The starting design is a nanobody set against the quinol monooxygenase YgiN from Rhizobium, where it straddles a helix and the loop that follows. The structures and binding effects described here are plausible, but all are computed and none is measured.

Target: MATNNNETAALAPTTYFIKFKVKPGKNADFEKAIGEVMDGVREKETGNVYCDLLRFPEDHQTYAIVERFKDVEASAIHAEGEHIETFKAAILKNDLLDGPPEVQDLAFIRSK

Starting design: QVQLVESGGALVQPGGSLRLSCAASGFTPDSVFFRWYRQAPGKEREWVAGMIIKDDFTSYEDSVKGRFTISRDDARNTVYLQMNSLKPEDTAVYYCNVGFGDRYWGQGTQVTVSS

In silico complex, binder last:
Amino acid sequence: MATNNNETAALAPTTYFIKFKVKPGKNADFEKAIGEVMDGVREKETGNVYCDLLRFPEDHQTYAIVERFKDVEASAIHAEGEHIETFKAAILKNDLLDGPPEVQDLAFIRSK
Amino acid sequence: QVQLVESGGALVQPGGSLRLSCAASGFTPDSVFFRWYRQAPGKEREWVAGMIIKDDFTSYEDSVKGRFTISRDDARNTVYLQMNSLKPEDTAVYYCNVGFGDRYWGQGTQVTVSS
């Protein structure tokens, strides 16, 4: 069996856990802005496997996105999407966050 | 403690150019967001431009798009605002702000656009 050295070059992450700390009083504005991203994912990103918005029950200012893409190409398309740029602009202009987003790359192991 | 020092403001004629600087010193916990604001006499402070450092992403208020450009020099921990095609409506004190968790503003730098 031939060993393909491209495996290390192709190990770019396709699953993410992202936490957002939202400034007090900005929850509705944040939910609107991130909801528009998720609408864009649903409407335009056939390579998205899932994208869920969650909020911590004991800390209403902390949200999470859990998302997975089919492959690295789908992840790159997402990162370059116009809806992502619109969200970044909203973060800057409307001062939505109380800390930098915490991004964790995860390895997909299995699903049901 | 973060200290922000704006400089480069001057009196210029309409159509002229200026480059403003925002030098940061002291503790800067993550340098994630840089913003420029301005405040004209008798008006509220308004957002002008911002940058997300990690993403090299910039965004501008509609009235300055195409005329103003935000940039940075990481070695000097300095952010710039290049202002071209200046109009009398751009007359204001300009402030920079470091994004999250930090509520400090510098003293500002005066830009006056007048014949």

Numbering runs sequentially along each chain, with no antibody scheme. Residues belong to the binder unless marked as the target's.

From CDR2, I52, F57 and S59 cover the target's helix at E85, K88, A89 and L92, while D55 forms a salt bridge with target K88. Framework W47 and E61 meet target K93. In CDR1, R35 pairs with target D95 and hydrogen-bonds to the backbone of target L92, and in CDR3, F100 lies along the target's loop. Each design is made from the parent, the best design so far, and compared with it.

The first design is F57L, at a ring that spans target E85, K88, A89 and L92. Think of it as a large predicted downgrade to binding. Leucine only grazes target E85 and A89, so being hydrophobic is probably not enough without the ring's reach and breadth.

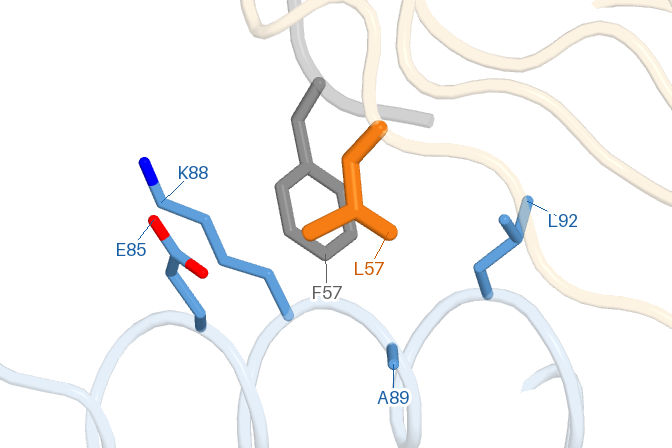
F57L beside target E85, K88, A89 and L92, with the old side chain gray, the new one orange and target residues blue. The close-ups each come from a single predicted structure, whose polar contacts are dashed; only those that persist from model to model count as bonds in the text.

V32T/F33I changes CDR1, where V32 touches target P100 and F33 rests against target I91, L92 and L97. Per the model, binding moves upward, and this becomes the parent. T32 has no steady contact, I33 keeps only target L92, and F100 now reaches target L97. A smaller residue at 33 may let CDR3 settle closer, though neither swap is tested alone.

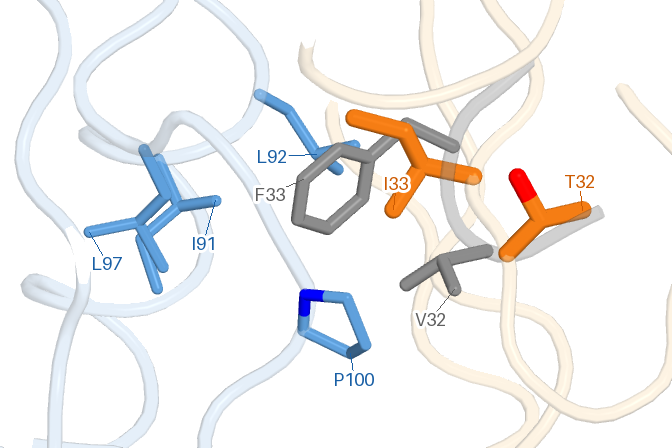
V32T/F33I with target I91, L92, L97 and P100.

G101Y puts a ring on a CDR3 glycine whose backbone hydrogen-bonds to target K23 and D98. The thing to know is that it weakens the predicted interaction. Tyrosine lies against target D98 and G99 but loses those bonds, and F100 leaves target D98 while gaining a backbone bond to target K23. The added bulk seems to reseat the loop less favorably.

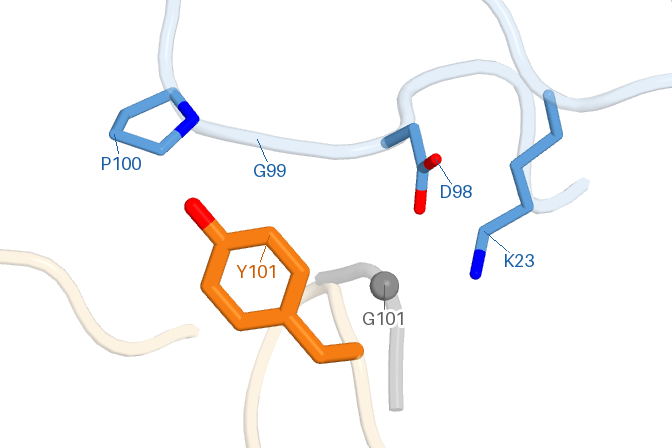
G101Y with target K23, D98, G99 and P100.

F100K replaces the ring lying along target L97, D98, G99 and P100. Count it as a predicted downgrade. Lysine merely brushes target D98, I33 slides from target L92 to the loop, and R35 loses a bond to the backbone of target I91 and nears the like-charged target K23. The new charge apparently cannot repay the lost packing.

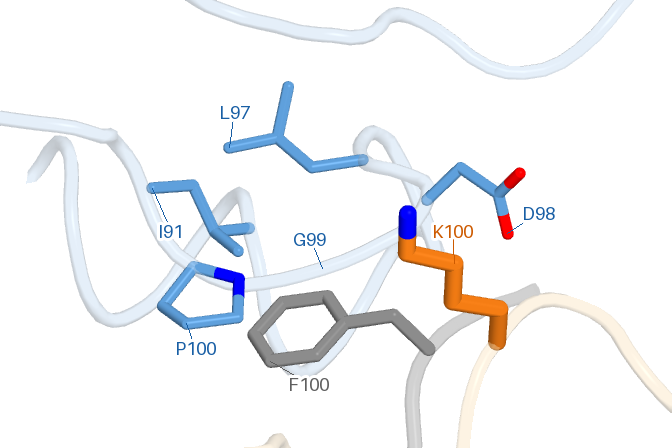
F100K with target I91 and L97 through P100.

S31N alters a CDR1 serine that just grazes target P100. Modelled binding rises, making this the new parent. Asparagine rests against that proline, and its extra reach is the likely benefit.

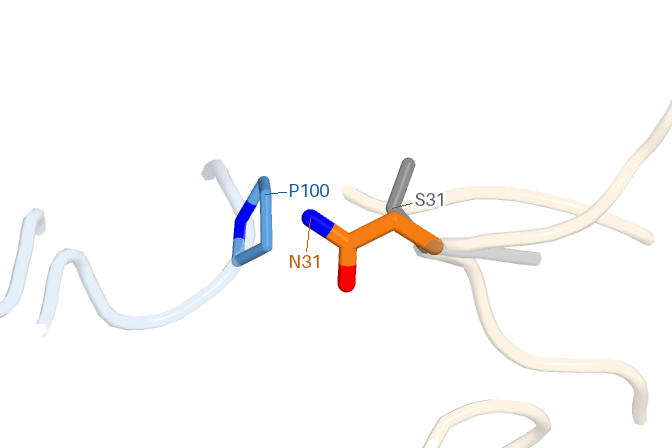
S31N beside target P100.

F100G/D102G removes the ring on the target's loop and an aspartate with no steady contact. The predicted interaction weakens sharply. The pose shifts: G100 makes a backbone hydrogen bond with target D98, G102 skims target K23, I33 trades target L92 for target G99, and I52 and K54 reach target P100. A run of glycines may leave CDR3 too flexible.

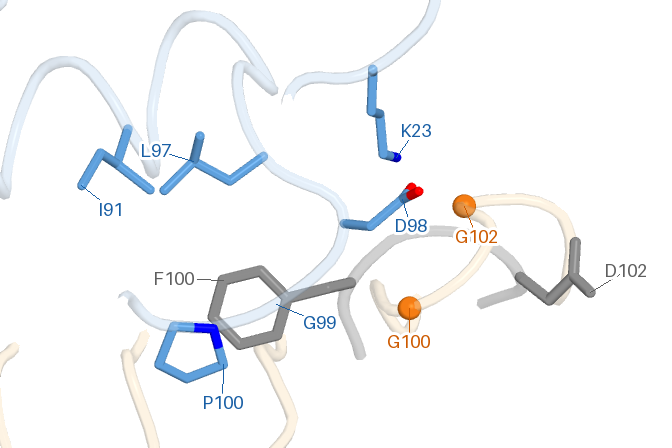
F100G/D102G with target K23, I91 and L97 through P100.

I33L/F34K/R35Q/F57Y changes residues that all meet target L92, F34 only faintly. R35 also holds target D95 and the backbone of target I91 and L92. Think of the set as a large downgrade in predicted binding. Y57 keeps the ring's contacts and adds bonds to the helix backbone, and L33 stays on target L92, but K34 has no steady contact and Q35 loses the arginine's polar links. That loss is a suspect, as is a lysine at 34, a position that normally faces the nanobody's core.

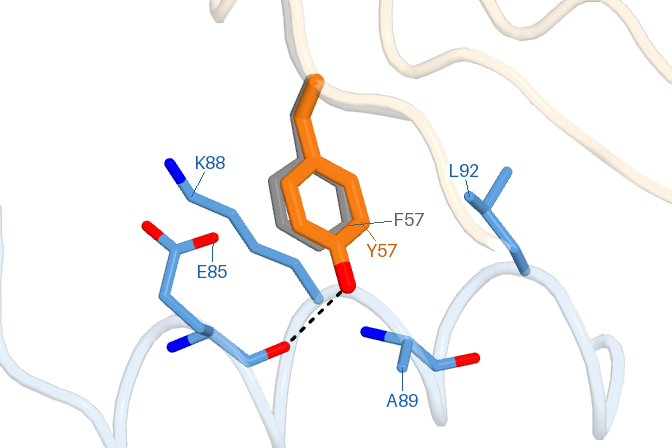
F57Y with target E85, K88, A89 and L92.

I33L/R35Y/D55S/S59G alters the contacts of I33 with target L92 and S59 with target A89, along with the salt bridges from R35 to target D95 and D55 to target K88. Per the model, binding moves downward. Y35 still touches target L92 and hydrogen-bonds to target D95, but both bridges go, S55 and G59 make only faint contact, and L33 moves to the target's loop as F100 loses much of it. The missing charges plausibly matter, though the swaps cannot be separated.

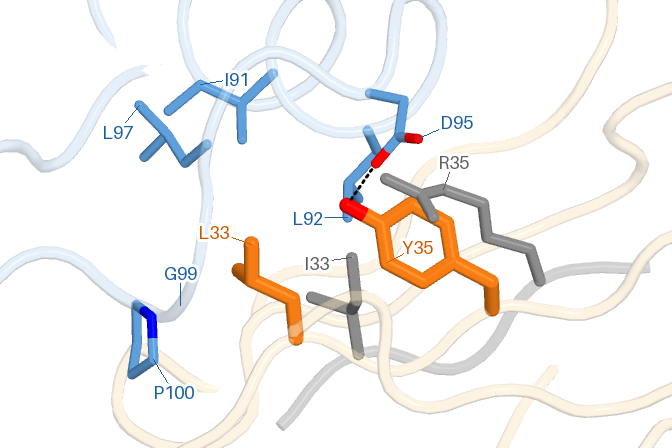
R35Y and I33L with target I91, L92, D95, L97, G99 and P100.

S59W enlarges the serine resting on target A89. It weakens the predicted interaction. Tryptophan touches the same alanine, and W47 gains a bond to the backbone of target L92. The contacts do not explain the decline.

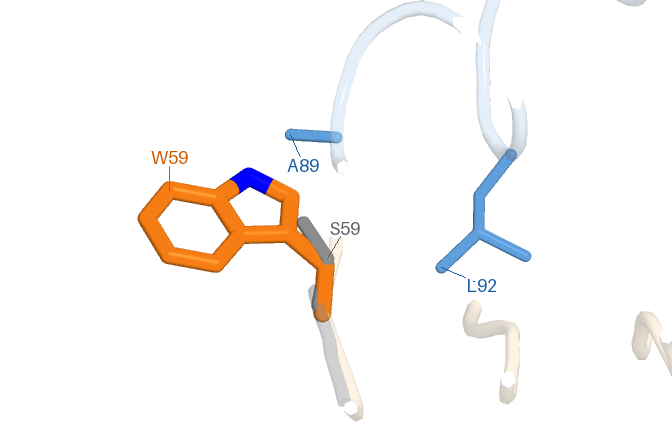
S59W with target A89 and L92.

R35W replaces the arginine tied to target D95 and the backbone of target I91 and L92. This is a large predicted downgrade. The binder adopts a different pose, with tryptophan simply lying against target L92. As a lone swap, it suggests that arginine's charge and hydrogen bonds help fix the binder in place.

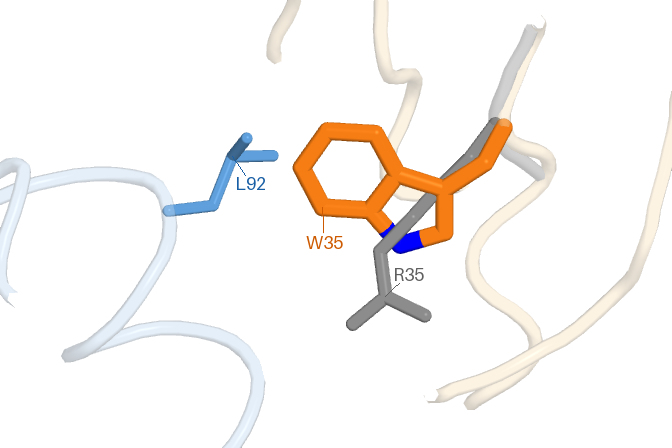
R35W beside target L92, with the old binder laid onto the new pose.

D55E/G101Q lengthens the acid paired with target K88 and fills out the glycine, which in this parent lightly touches target K23, L97 and D98. Modelled binding falls steeply. E55 keeps the salt bridge and Q101 makes only glancing contact, while R35 loses its bond to the backbone of target L92 and approaches target K23. The disturbance may start at 101, but neither swap is isolated.

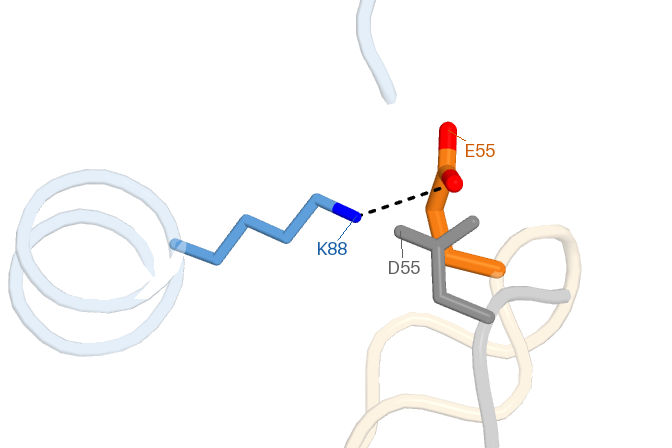
D55E beside target K88.

F57T/F100Q exchanges the rings on the target's helix and loop for polar side chains. The thing to know is that the predicted interaction becomes far weaker. No reliable pose emerges, so new contacts cannot be read. Giving up both packing surfaces is the likely cost.

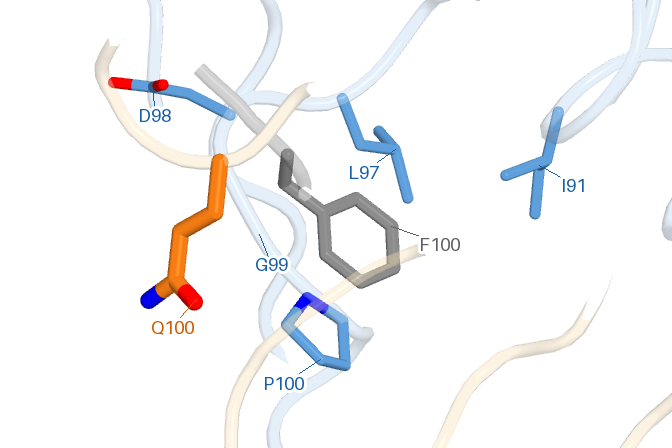
F100Q with target I91 and L97 through P100.

F57K/R103L changes the ring on the helix and a CDR3 arginine with no steady contact in this parent. Think of it as another large predicted downgrade. The binder's placement is again uncertain. Given F57L, losing the ring could be enough, and lysine would also sit near the positive target K88.

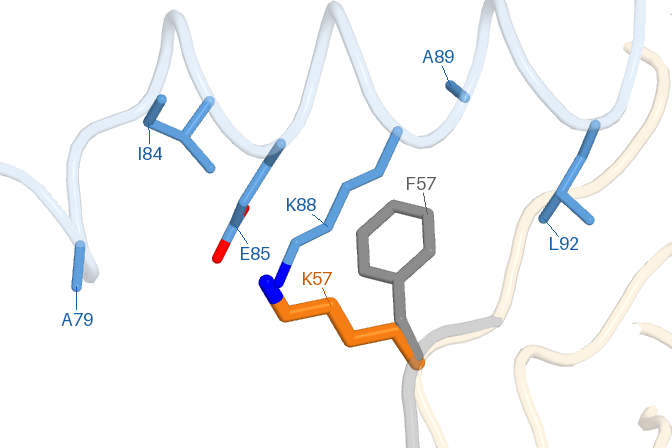
F57K laid onto the parent's pose, with target A79, I84, E85, K88, A89 and L92.

G50D/F100S swaps a CDR2 glycine that grazes target L92, together with the ring on the loop. Per the model, binding drops far below the parent's. There is no trustworthy pose to inspect, but a charge beside that leucine could be costly, on top of the lost packing.

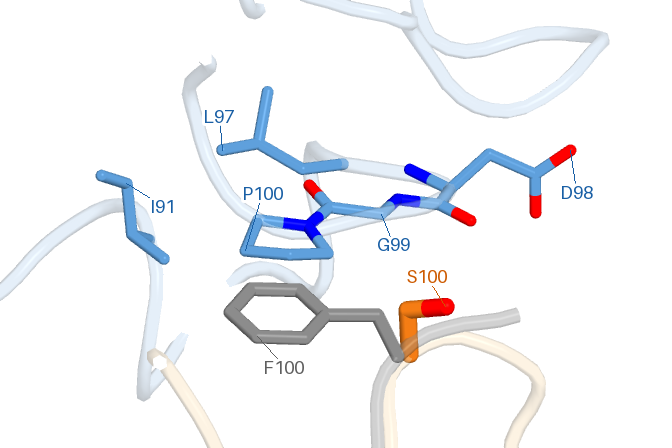
F100S laid onto the parent's pose, with target I91 and L97 through P100.

I52F/F100G enlarges the isoleucine touching target K88 and L92 and removes the ring on the loop. It weakens the predicted interaction. F52 additionally reaches target I91, G100 and G101 form backbone bonds with target D98, and W47 bonds to the backbone of target L92. These gains apparently fall short of replacing the loop packing, though F52 may carry its own cost.

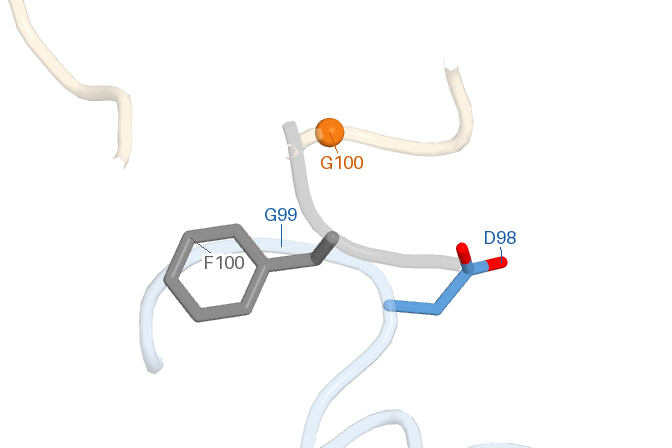
F100G with target D98 and G99, with the old binder laid onto the new pose.

G101L puts a hydrophobic side chain on the glycine near target K23, L97 and D98. It is a large predicted downgrade. Leucine finds no steady contact and the pose shifts: I33 and R35 lose their hold on target L92, and F100 leaves target L97. A greasy group probably suits this charged corner poorly.

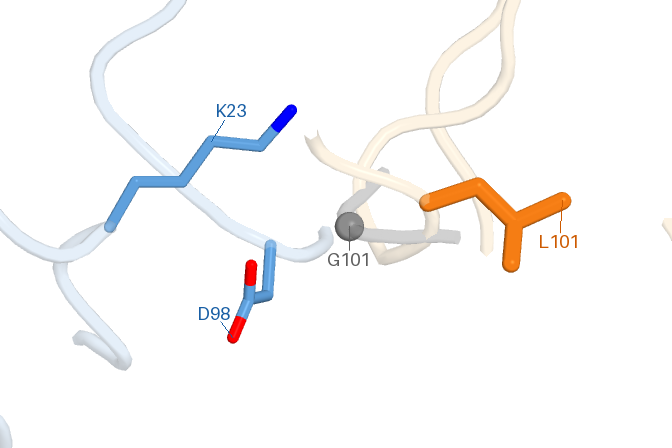
G101L with target K23 and D98.

G101D places an acid at that same lightly touching position. Modelled binding moves neither up nor down, and the parent stays. Aspartate has no steady contact, F100 gains a backbone bond to target K23, and W47 replaces R35 in bonding to the backbone of target L92. So glycine is not essential, and a short acid may be tolerated because target K23 is nearby.

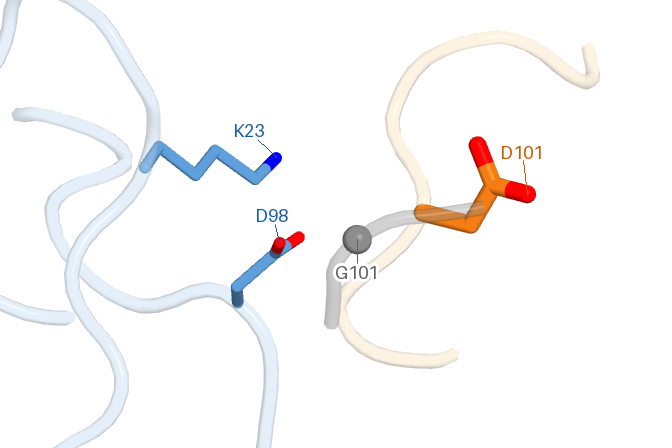
G101D with target K23 and D98.

P29L/K54R/G99V/F100G changes three residues without steady contacts, plus the ring along target L97 through P100. The thing to know is that it strengthens the predicted interaction, and it becomes the parent. R54 hydrogen-bonds to the backbone of target P101, V99 rests on target D98, and I33 moves from target L92 to target G99 and P100. W47 gains a bond to the backbone of target L92. L29 has no steady contact, G100 only skims the loop, and N31 leaves target P100. The ring seems dispensable when other residues take over its surface, though no single swap can be credited.

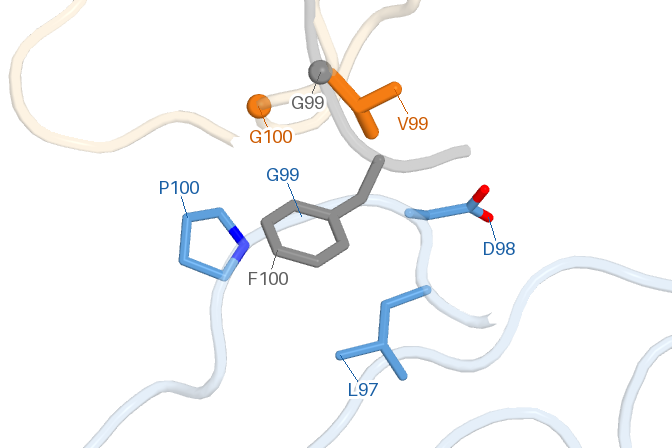
F100G and G99V with target L97 through P100, with the old binder laid onto the new pose.

I33V/R103G trims the isoleucine on target G99 and P100 and removes an arginine that, in this parent, bridges to target D95 and D98, bonds to the backbone of target L97 and lies against target K23. Think of it as a predicted downgrade. V33 keeps only target P100, G103 has no steady contact, and R35 loses its backbone bonds. R54 reaches target V103 and V99 reaches target G99, but these additions probably cannot replace the polar network.

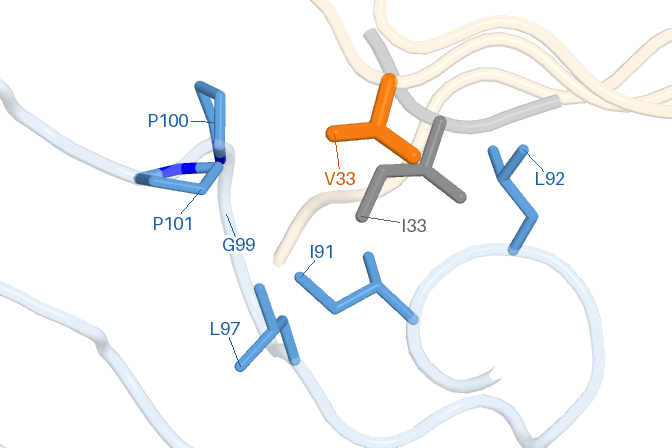
I33V with target I91, L92, L97, G99, P100 and P101.

The best design overall carries P29L/S31N/V32T/F33I/K54R/G99V/F100G. It is predicted to bind far better than the start, with a confidently modelled interface.

Final design: QVQLVESGGALVQPGGSLRLSCAASGFTLDNTIFRWYRQAPGKEREWVAGMIIRDDFTSYEDSVKGRFTISRDDARNTVYLQMNSLKPEDTAVYYCNVVGGDRYWGQGTQVTVSS

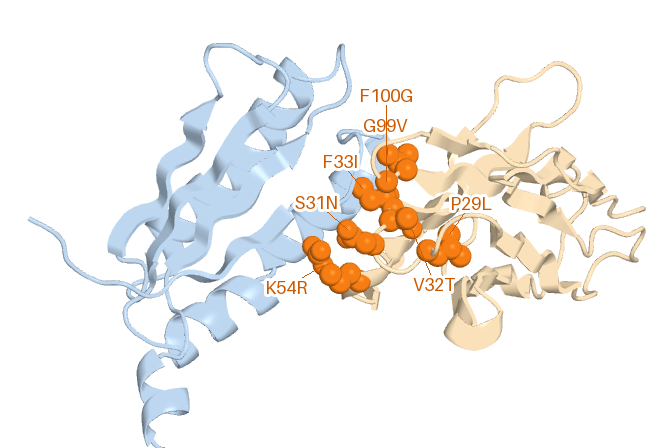
The final complex, with the target pale blue, the binder pale orange and side chains that differ from the start as orange spheres.

On the target's helix, the predictions favor nonpolar cover around L92 from the binder's W47, I52 and especially F57, with a small S59 beside them and D55 paired with target K88. At the helix end they favor arginine at 35, which meets both target D95 and the exposed backbone. Every design replacing F57 or R35 fares worse, although only F57L and R35W test those positions alone.

Along the target's loop, the predictions favor I33 and V99 for packing, R54 for reaching the backbone of target P101, and R103 between target D95 and D98. They favor glycine at 101, tolerate aspartate there, and disfavor the larger side chains tried. Avoid tryptophan at 59, and avoid removing the ring at 100 unless other residues take over its hold on the loop.